A two-helix minibinder against a Leifsonia ATPase

We began with a minibinder of 70 residues, two helices joined by a loop, which had no reliably defined position on its target. That target was an ATPase from Leifsonia, possibly just one domain of it. Every structure and binding effect here, however plausible, was computed rather than measured.

The target: MPKDDRTRGELEDAHRDENLAARRRIDHAEEAVAHYRSRMTSMQESFYEFAARNDAANDPEFRTALQNVTDEIDRNVREASAAIARLEEEHQAALARQARELDDHADAQREKRQATD

The starting binder: EVFRYFEDMLHGAFPLYKLVLRLVKKFMKRNSDDDDEEKEEDIEELEEILEELEEVFEEIREVAEEIEEE

Modelled complex:
């Protein structure tokens, strides 16, 4: 790694900012998935209630369309959840990289102090 | 990338949502022999719920764009 002109404090501040951004990103994604699922479920319930009031709940075309919506919702949630798991993996990898950067910075500072002695 | 999956959620769900809306409106009209005020209120309520769903899609798109920027 190249020599780092930052202080240890500046490096730690950069890591903290990176970690906060990663956490915000994961939290936003989790909230979005939960919101999507909640609103889509409510919409399906409303469609079924309207269909039942209008004697359409047993119509094969309507039931097929609603099933297709249900399947799409489930697939979208599953895929988004897998993407969130990848964000978690990326965050864990970033933590490991940050630990190595701190070690390298400490080594570089030790060499610099010894050279000036 | 999470942004791509959230965009897929919007792209894949929108046509199915519109299909369901069309079918519900079709069946509501088929069972209405006159312009019943209660059915008109039900249609308006359904359309408000569906507008809210479009807002949810836009919120998800905004979150996906924020995630990509960060």
């Amino acid at each position: 790694m190249p020599k780092d002109d930052r202080t240890r404090g500046e490096l730690e501040d950069a890591h903290r900012d990176e970690n906060l951004a990663a956490r915000r990103r994961i939290d936003h994604a989790e909230e979005a998935v939960a919101h999507y699922r909640s609103r889509m479920t409510s919409m399906q319930e409303s469609f079924y209630e309207f269909a039942a009031r209008n004697d359409a709940a047993n119509d094969p075309e309507f039931r097929t369309a609603l099933q297709n919506v249900t399947d799409e919702i489930d697939r979208n949630v599953r895929e988004a959840s897998a993407a969130i798991a990848r964000l978690e993996e990326e965050h864990q990898a970033a933590l490991a990289r940050q630990a190595r950067e701190l070690d390298d910075h400490a080594d570089a500072q030790r060499e610099k102090r010894q050279a000036t002695d | 990338e999470v942004f791509r999956y959230f965009e897929d959620m919007l792209h894949g769900a929108f046509p199915l949502y519109k299909l369901v809306l069309r079918l519900v409106k079709k069946f509501m009209k088929r069972n209405s022999d006159d312009d019943d005020e209660e059915k008109e209120e039900d249609i308006e309520e359904l359309e408000e719920i569906l507008e809210e769903l479009e807002e949810v899609f836009e919120e998800i798109r905004e979150v996906a764009e924020e995630i990509e920027e960060e």

Mutations are always in the binder, and each mutant was compared with its parent, the best design up to then.

1. With L to F at position 16 and F to M at position 57, predicted binding stayed about the same. The new F16 lay against target N68, V69 and E72, while M57 found no lasting partner. Those contacts brought no clear gain, and we kept the starting design.

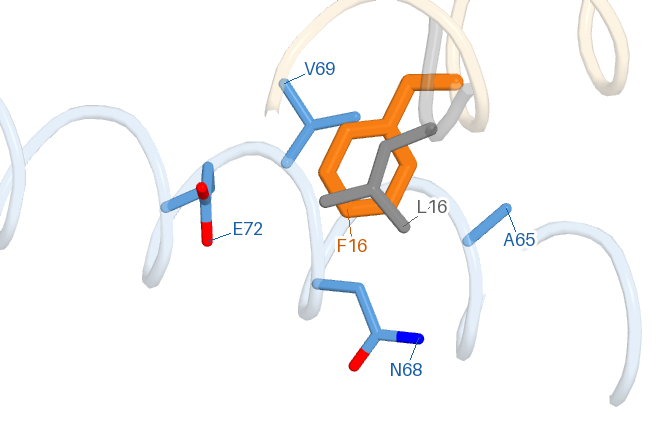
L to F at position 16 near target A65, N68, V69 and E72, with the old side chain gray, the new one orange and target residues blue. In every panel, a dashed line is a polar contact in that particular model; a bond that most other predictions lack is treated as absent in the text.

2. The model said that D to E at position 42, with F to M at 57, left binding roughly unchanged. The first mutation only lengthened an acidic side chain, and the binder's placement remained uncertain.

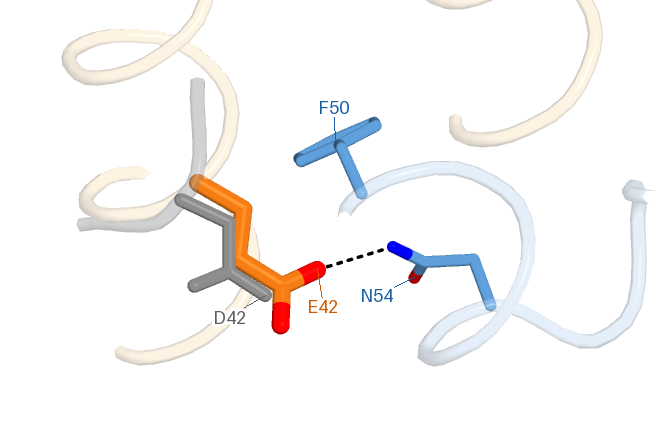
D to E at position 42 near target F50 and N54, with the old binder laid onto the new pose.

3. For predicted binding, K to R at position 39, I to P at 49, E to A at 52 and E to D at 59 were together detrimental. No dependable contacts explained this, although proline may have disrupted the second helix.

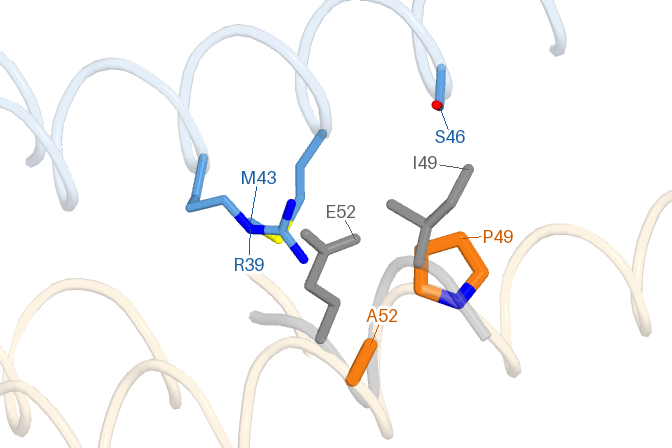
I to P at position 49 and E to A at 52, near target R39, M43 and S46.

4. Y to W at position 5, L to S at 46 and E to Q at 59 probably impaired binding, according to the model. Serine removed hydrophobic bulk and glutamine removed a charge, but without a settled pose neither could be blamed.

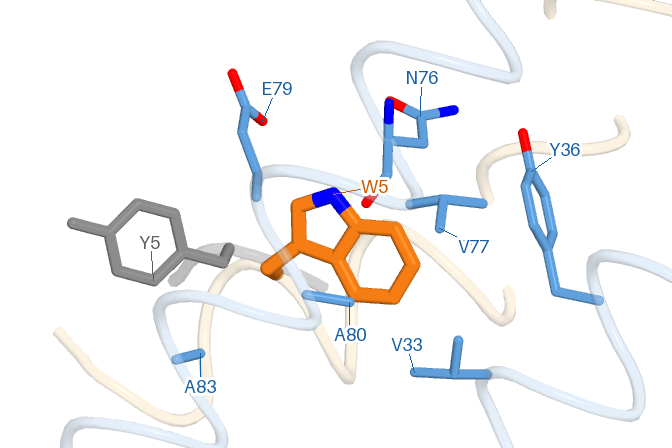
Y to W at position 5 near target V33, Y36, N76 and A80.

5. Next came L to I at position 23, L to Q at 46, E to R at 59 and V to K at 63. The predicted verdict was an impaired binder. Placement was again unresolved, though trading two hydrophobic side chains for polar ones may have cost something.

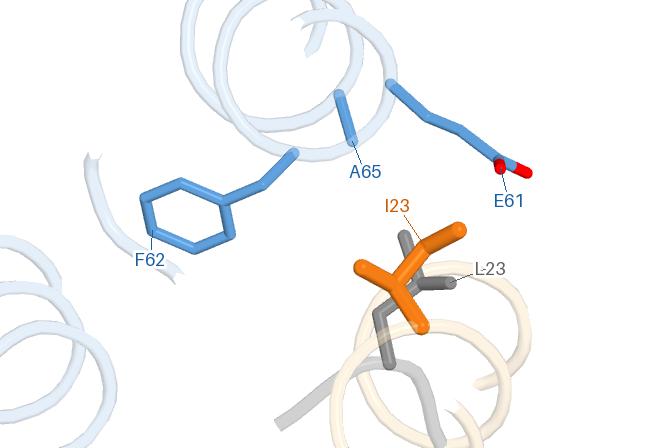
L to I at position 23 near target E61, F62 and A65.

6. The mutant with L to R at position 16, D to G at 42, F to L at 57 and I to T at 67 was predicted to engage the target less strongly than the parent. Glycine and threonine both favor helices poorly, but no trustworthy contacts were available to explain the loss.

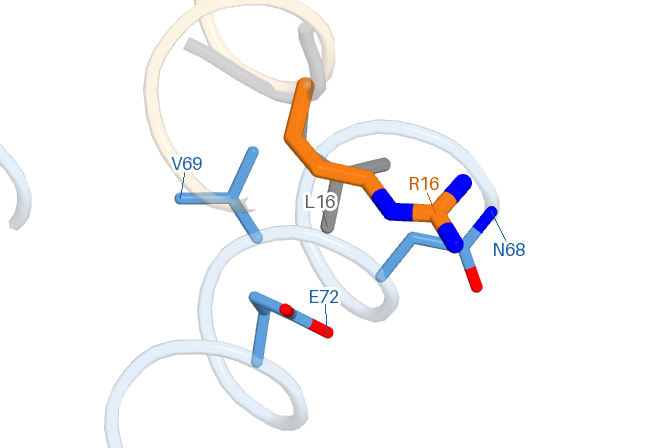
L to R at position 16 near target N68, V69 and E72.

7. With Y to K at position 5 and D to E at 42, the modelled complex was about as strong as before. Giving up the aromatic ring carried no evident cost in this pair, and the pose stayed undefined.

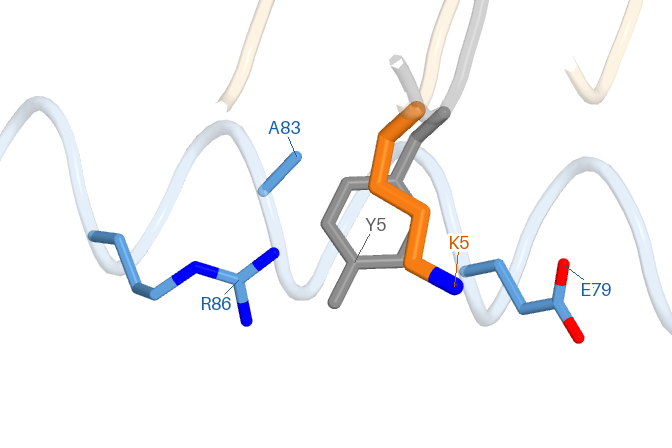
Y to K at position 5 near target E79, A83 and R86.

8. The model said that M to W at position 9, N to A at 31, E to V at 45 and I to F at 67 made little difference. These larger or more hydrophobic side chains did not settle the binder anywhere.

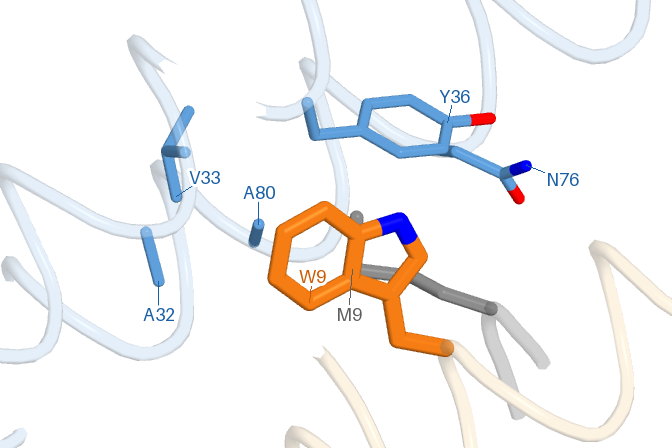
M to W at position 9 near target V33, Y36, N76 and A80.

9. As far as predicted binding went, L to V at position 16, L to M at 23, E to S at 52 and E to F at 66 were about neutral. Two hydrophobic swaps and two fewer acids still gave no clear interface.

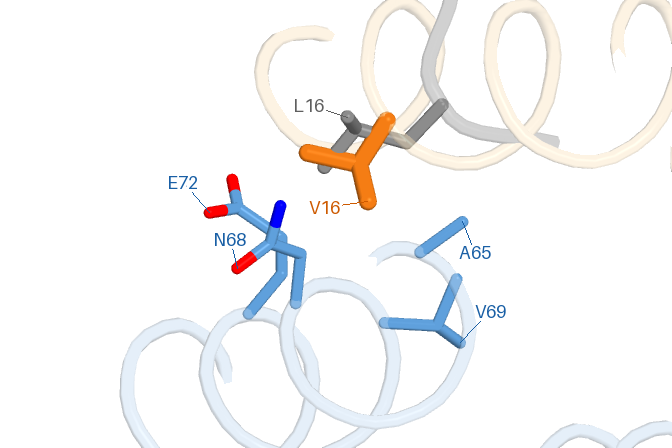
L to V at position 16 near target A65, N68, V69 and E72.

10. L to I at position 46, I to V at 49 and V to Y at 56 probably weakened binding, by the model's estimate. The contacts were too uncertain to say why. Every mutant replacing binder L46 had fared worse, though each carried other mutations.

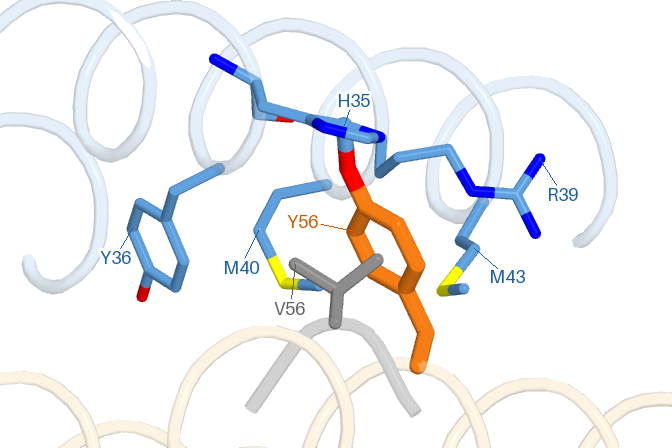
V to Y at position 56 near target H35, Y36, R39 and M40.

11. Then came E to D at position 45 with L to W at 53, and the computed verdict was a weaker binder. Tryptophan may have been too bulky, but there was no reliable pose to check. The starting design remained the parent.

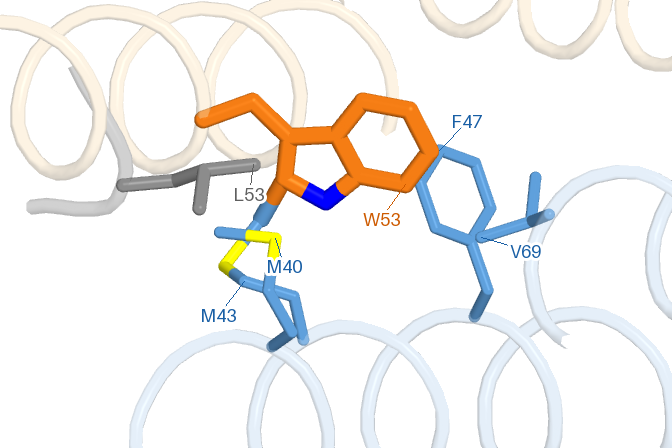
L to W at position 53 near target M40, M43, F47 and V69.

12. The mutant with Y to A at position 5, D to K at 8, L to F at 16 and E to Y at 45 was predicted to engage the target far more strongly than the parent. An uncertain placement gave way to a defined interface. Binder A5 sat against target A80, small against small. Binder K8 formed a salt bridge with target E79, which aspartate would tend to repel, and its backbone hydrogen-bonded to target N76.

Binder F16 nestled among target M40, M43, Q44, F47 and V69, a more hydrophobic setting than in mutant 1. Binder Y45 rested on target S46 and F50 and hydrogen-bonded to that serine's backbone. Since F16 had brought no gain in mutant 1, it presumably needed its new companions, if it helped at all. All four mutations were carried forward.

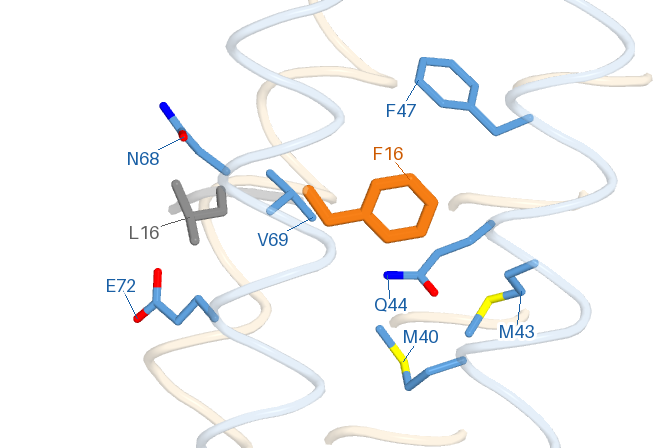
L to F at position 16 near target M40, M43, Q44, F47 and V69.

13. Owing to V to I at position 2 and L to F at 23, the modelled complex strengthened. Binder I2 met the same target residues as valine had, A83, I84 and L87. Binder F23 kept leucine's partners, target F47, F50 and F62, and also reached A56. The larger side chains probably filled these hydrophobic patches better. Binder L19 lost target F62, and binder E70 lost its contact and salt bridge with target R25, but this mutant became the parent.

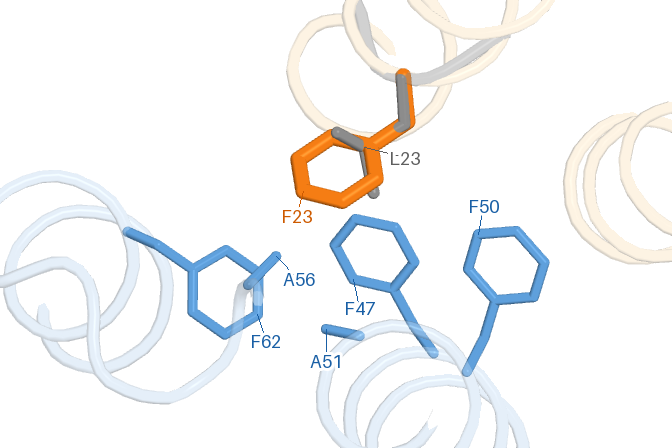
L to F at position 23 near target F47, F50, A56 and F62.

14. The model said that E to N at position 1, E to K at 37 and I to L at 67 strengthened the interface. Position 1 only grazed target A83 and R86, before and after, and position 37 had no stable partner. Isoleucine 67 had leaned on target R25 and A29, whereas leucine kept A29 and hydrogen-bonded to R25 through its backbone. Binder I60 lost target A32. The new bond may have helped, as might reducing the binder's negative charge, but the contacts could not decide this. We kept all three.

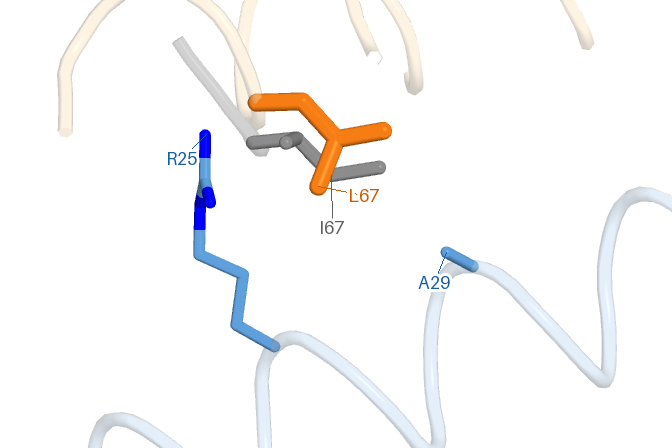
I to L at position 67 near target R25 and A29.

15. For predicted binding, F to M at position 16, L to D at 19, I to D at 49 and V to I at 56 were severely detrimental. The pose shifted, and binder M16 left the pocket around target M40 and F47 for N68, V69 and E72. Binder D19 lost leucine's hold on target F47, A65 and L66. Binder D49 kept target M43 and hydrogen-bonded to S46 but lost F47, while binder I56 exchanged target R39 for H35. Placing two acids on a hydrophobic face was a likely cause, and new contacts along the first helix did not compensate.

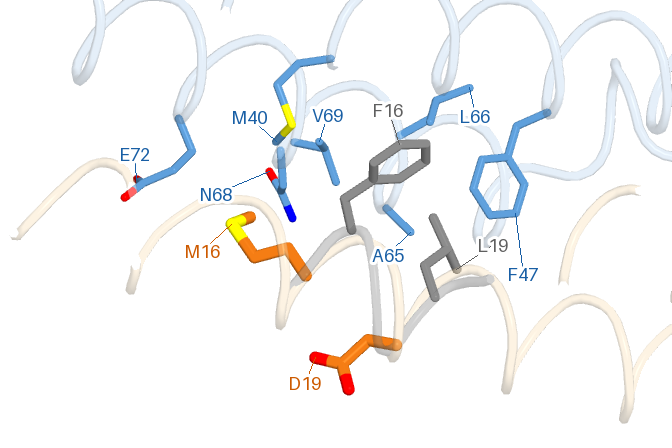
F to M at position 16 and L to D at 19, near target M40, F47, A65, L66 and V69.

16. F to H at position 6, G to P at 12, V to I at 20 and F to Y at 23 probably impaired binding greatly, going by the model. Binder F6 had covered target A29, A32 and V33, whereas histidine only brushed A32, V33 and A80. Proline lost glycine's light contacts and may have distorted the first helix, since the backbone hydrogen bonds from binder K8 and M9 vanished. Binder I20 still met target F47, but binder Y23 lost target F50 and A56. The parent stood.

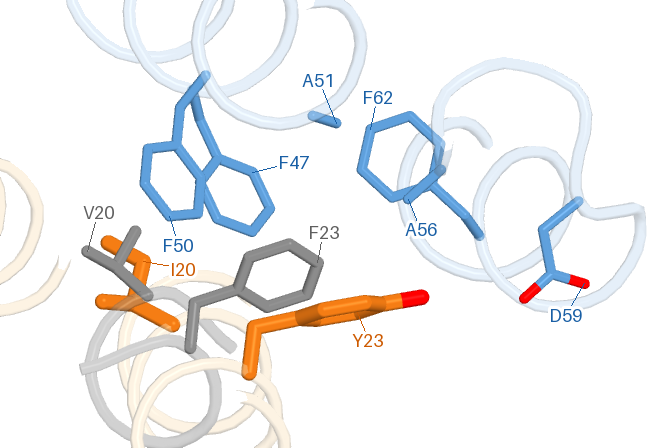
F to Y at position 23 and V to I at 20, near target F47, F50, A56 and F62.

17. Now take I to M at position 2, M to W at 9, F to Y at 23 and Y to M at 45. The predicted verdict was a much weaker binder. Binder M2 let go of target A83, I84 and L87, and binder W9 lost target V77 and the backbone bond to Y36. Binder M45 kept target F50 but lost S46 and its hydrogen bond. Binder Y23 again missed target A56, perhaps because its hydroxyl suited that hydrophobic corner poorly. Binder D42 gained polar contacts with target R53 and N54, to no avail.

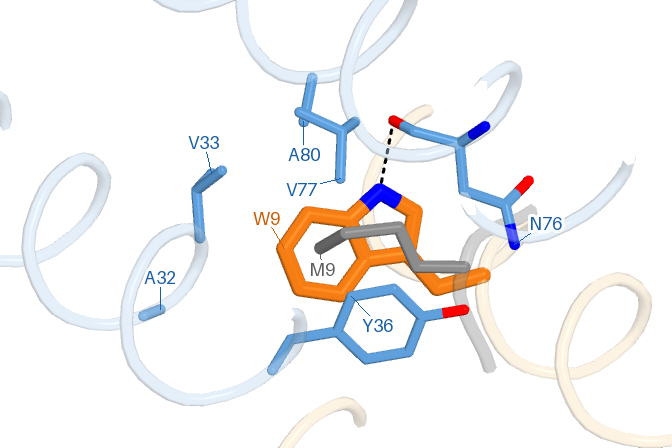
M to W at position 9 near target V33, Y36, N76, V77 and A80.

The best design was mutant 14, which combined the mutations from 12, 13 and 14. It had a confidently modelled interface and far better predicted binding than the start.

Its sequence: NIFRAFEKMLHGAFPFYKLVLRFVKKFMKRNSDDDDKEKEEDIEYLEEILEELEEVFEEIREVAEELEEE

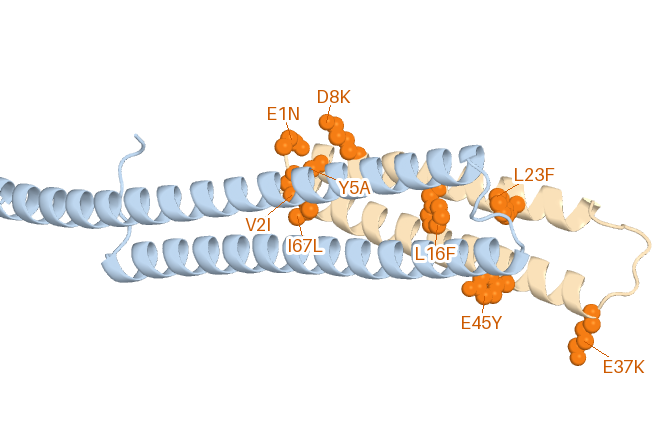
The final complex, with the target pale blue, the binder pale orange and side chains that differ from the start as orange spheres.

What did this target want? The predictions favored a long hydrophobic face, anchored around target M40, M43, F47 and F50. The binder covered that patch with phenylalanines at 16, 23 and 27, aliphatic side chains at 19, 20, 46, 49 and 53, and a hydrogen-bonding tyrosine at 45. Further along, binder I2, a small A5, F6 and a flexible M9 met the target surfaces around V33, Y36, A80 and I84, with binder V56, I60, V63 and L67 extending the second helix's contact.

At the edges, the predictions favored complementary charges: binder K8 against target E79, binder E52, E55 and E59 around target R39, and binder E70 against target R25. They argued against acids at binder positions 19 and 49, prolines within the helices, and more polar rings at 6 and 23. Because mutations always came in groups, each single-position preference remains an inference.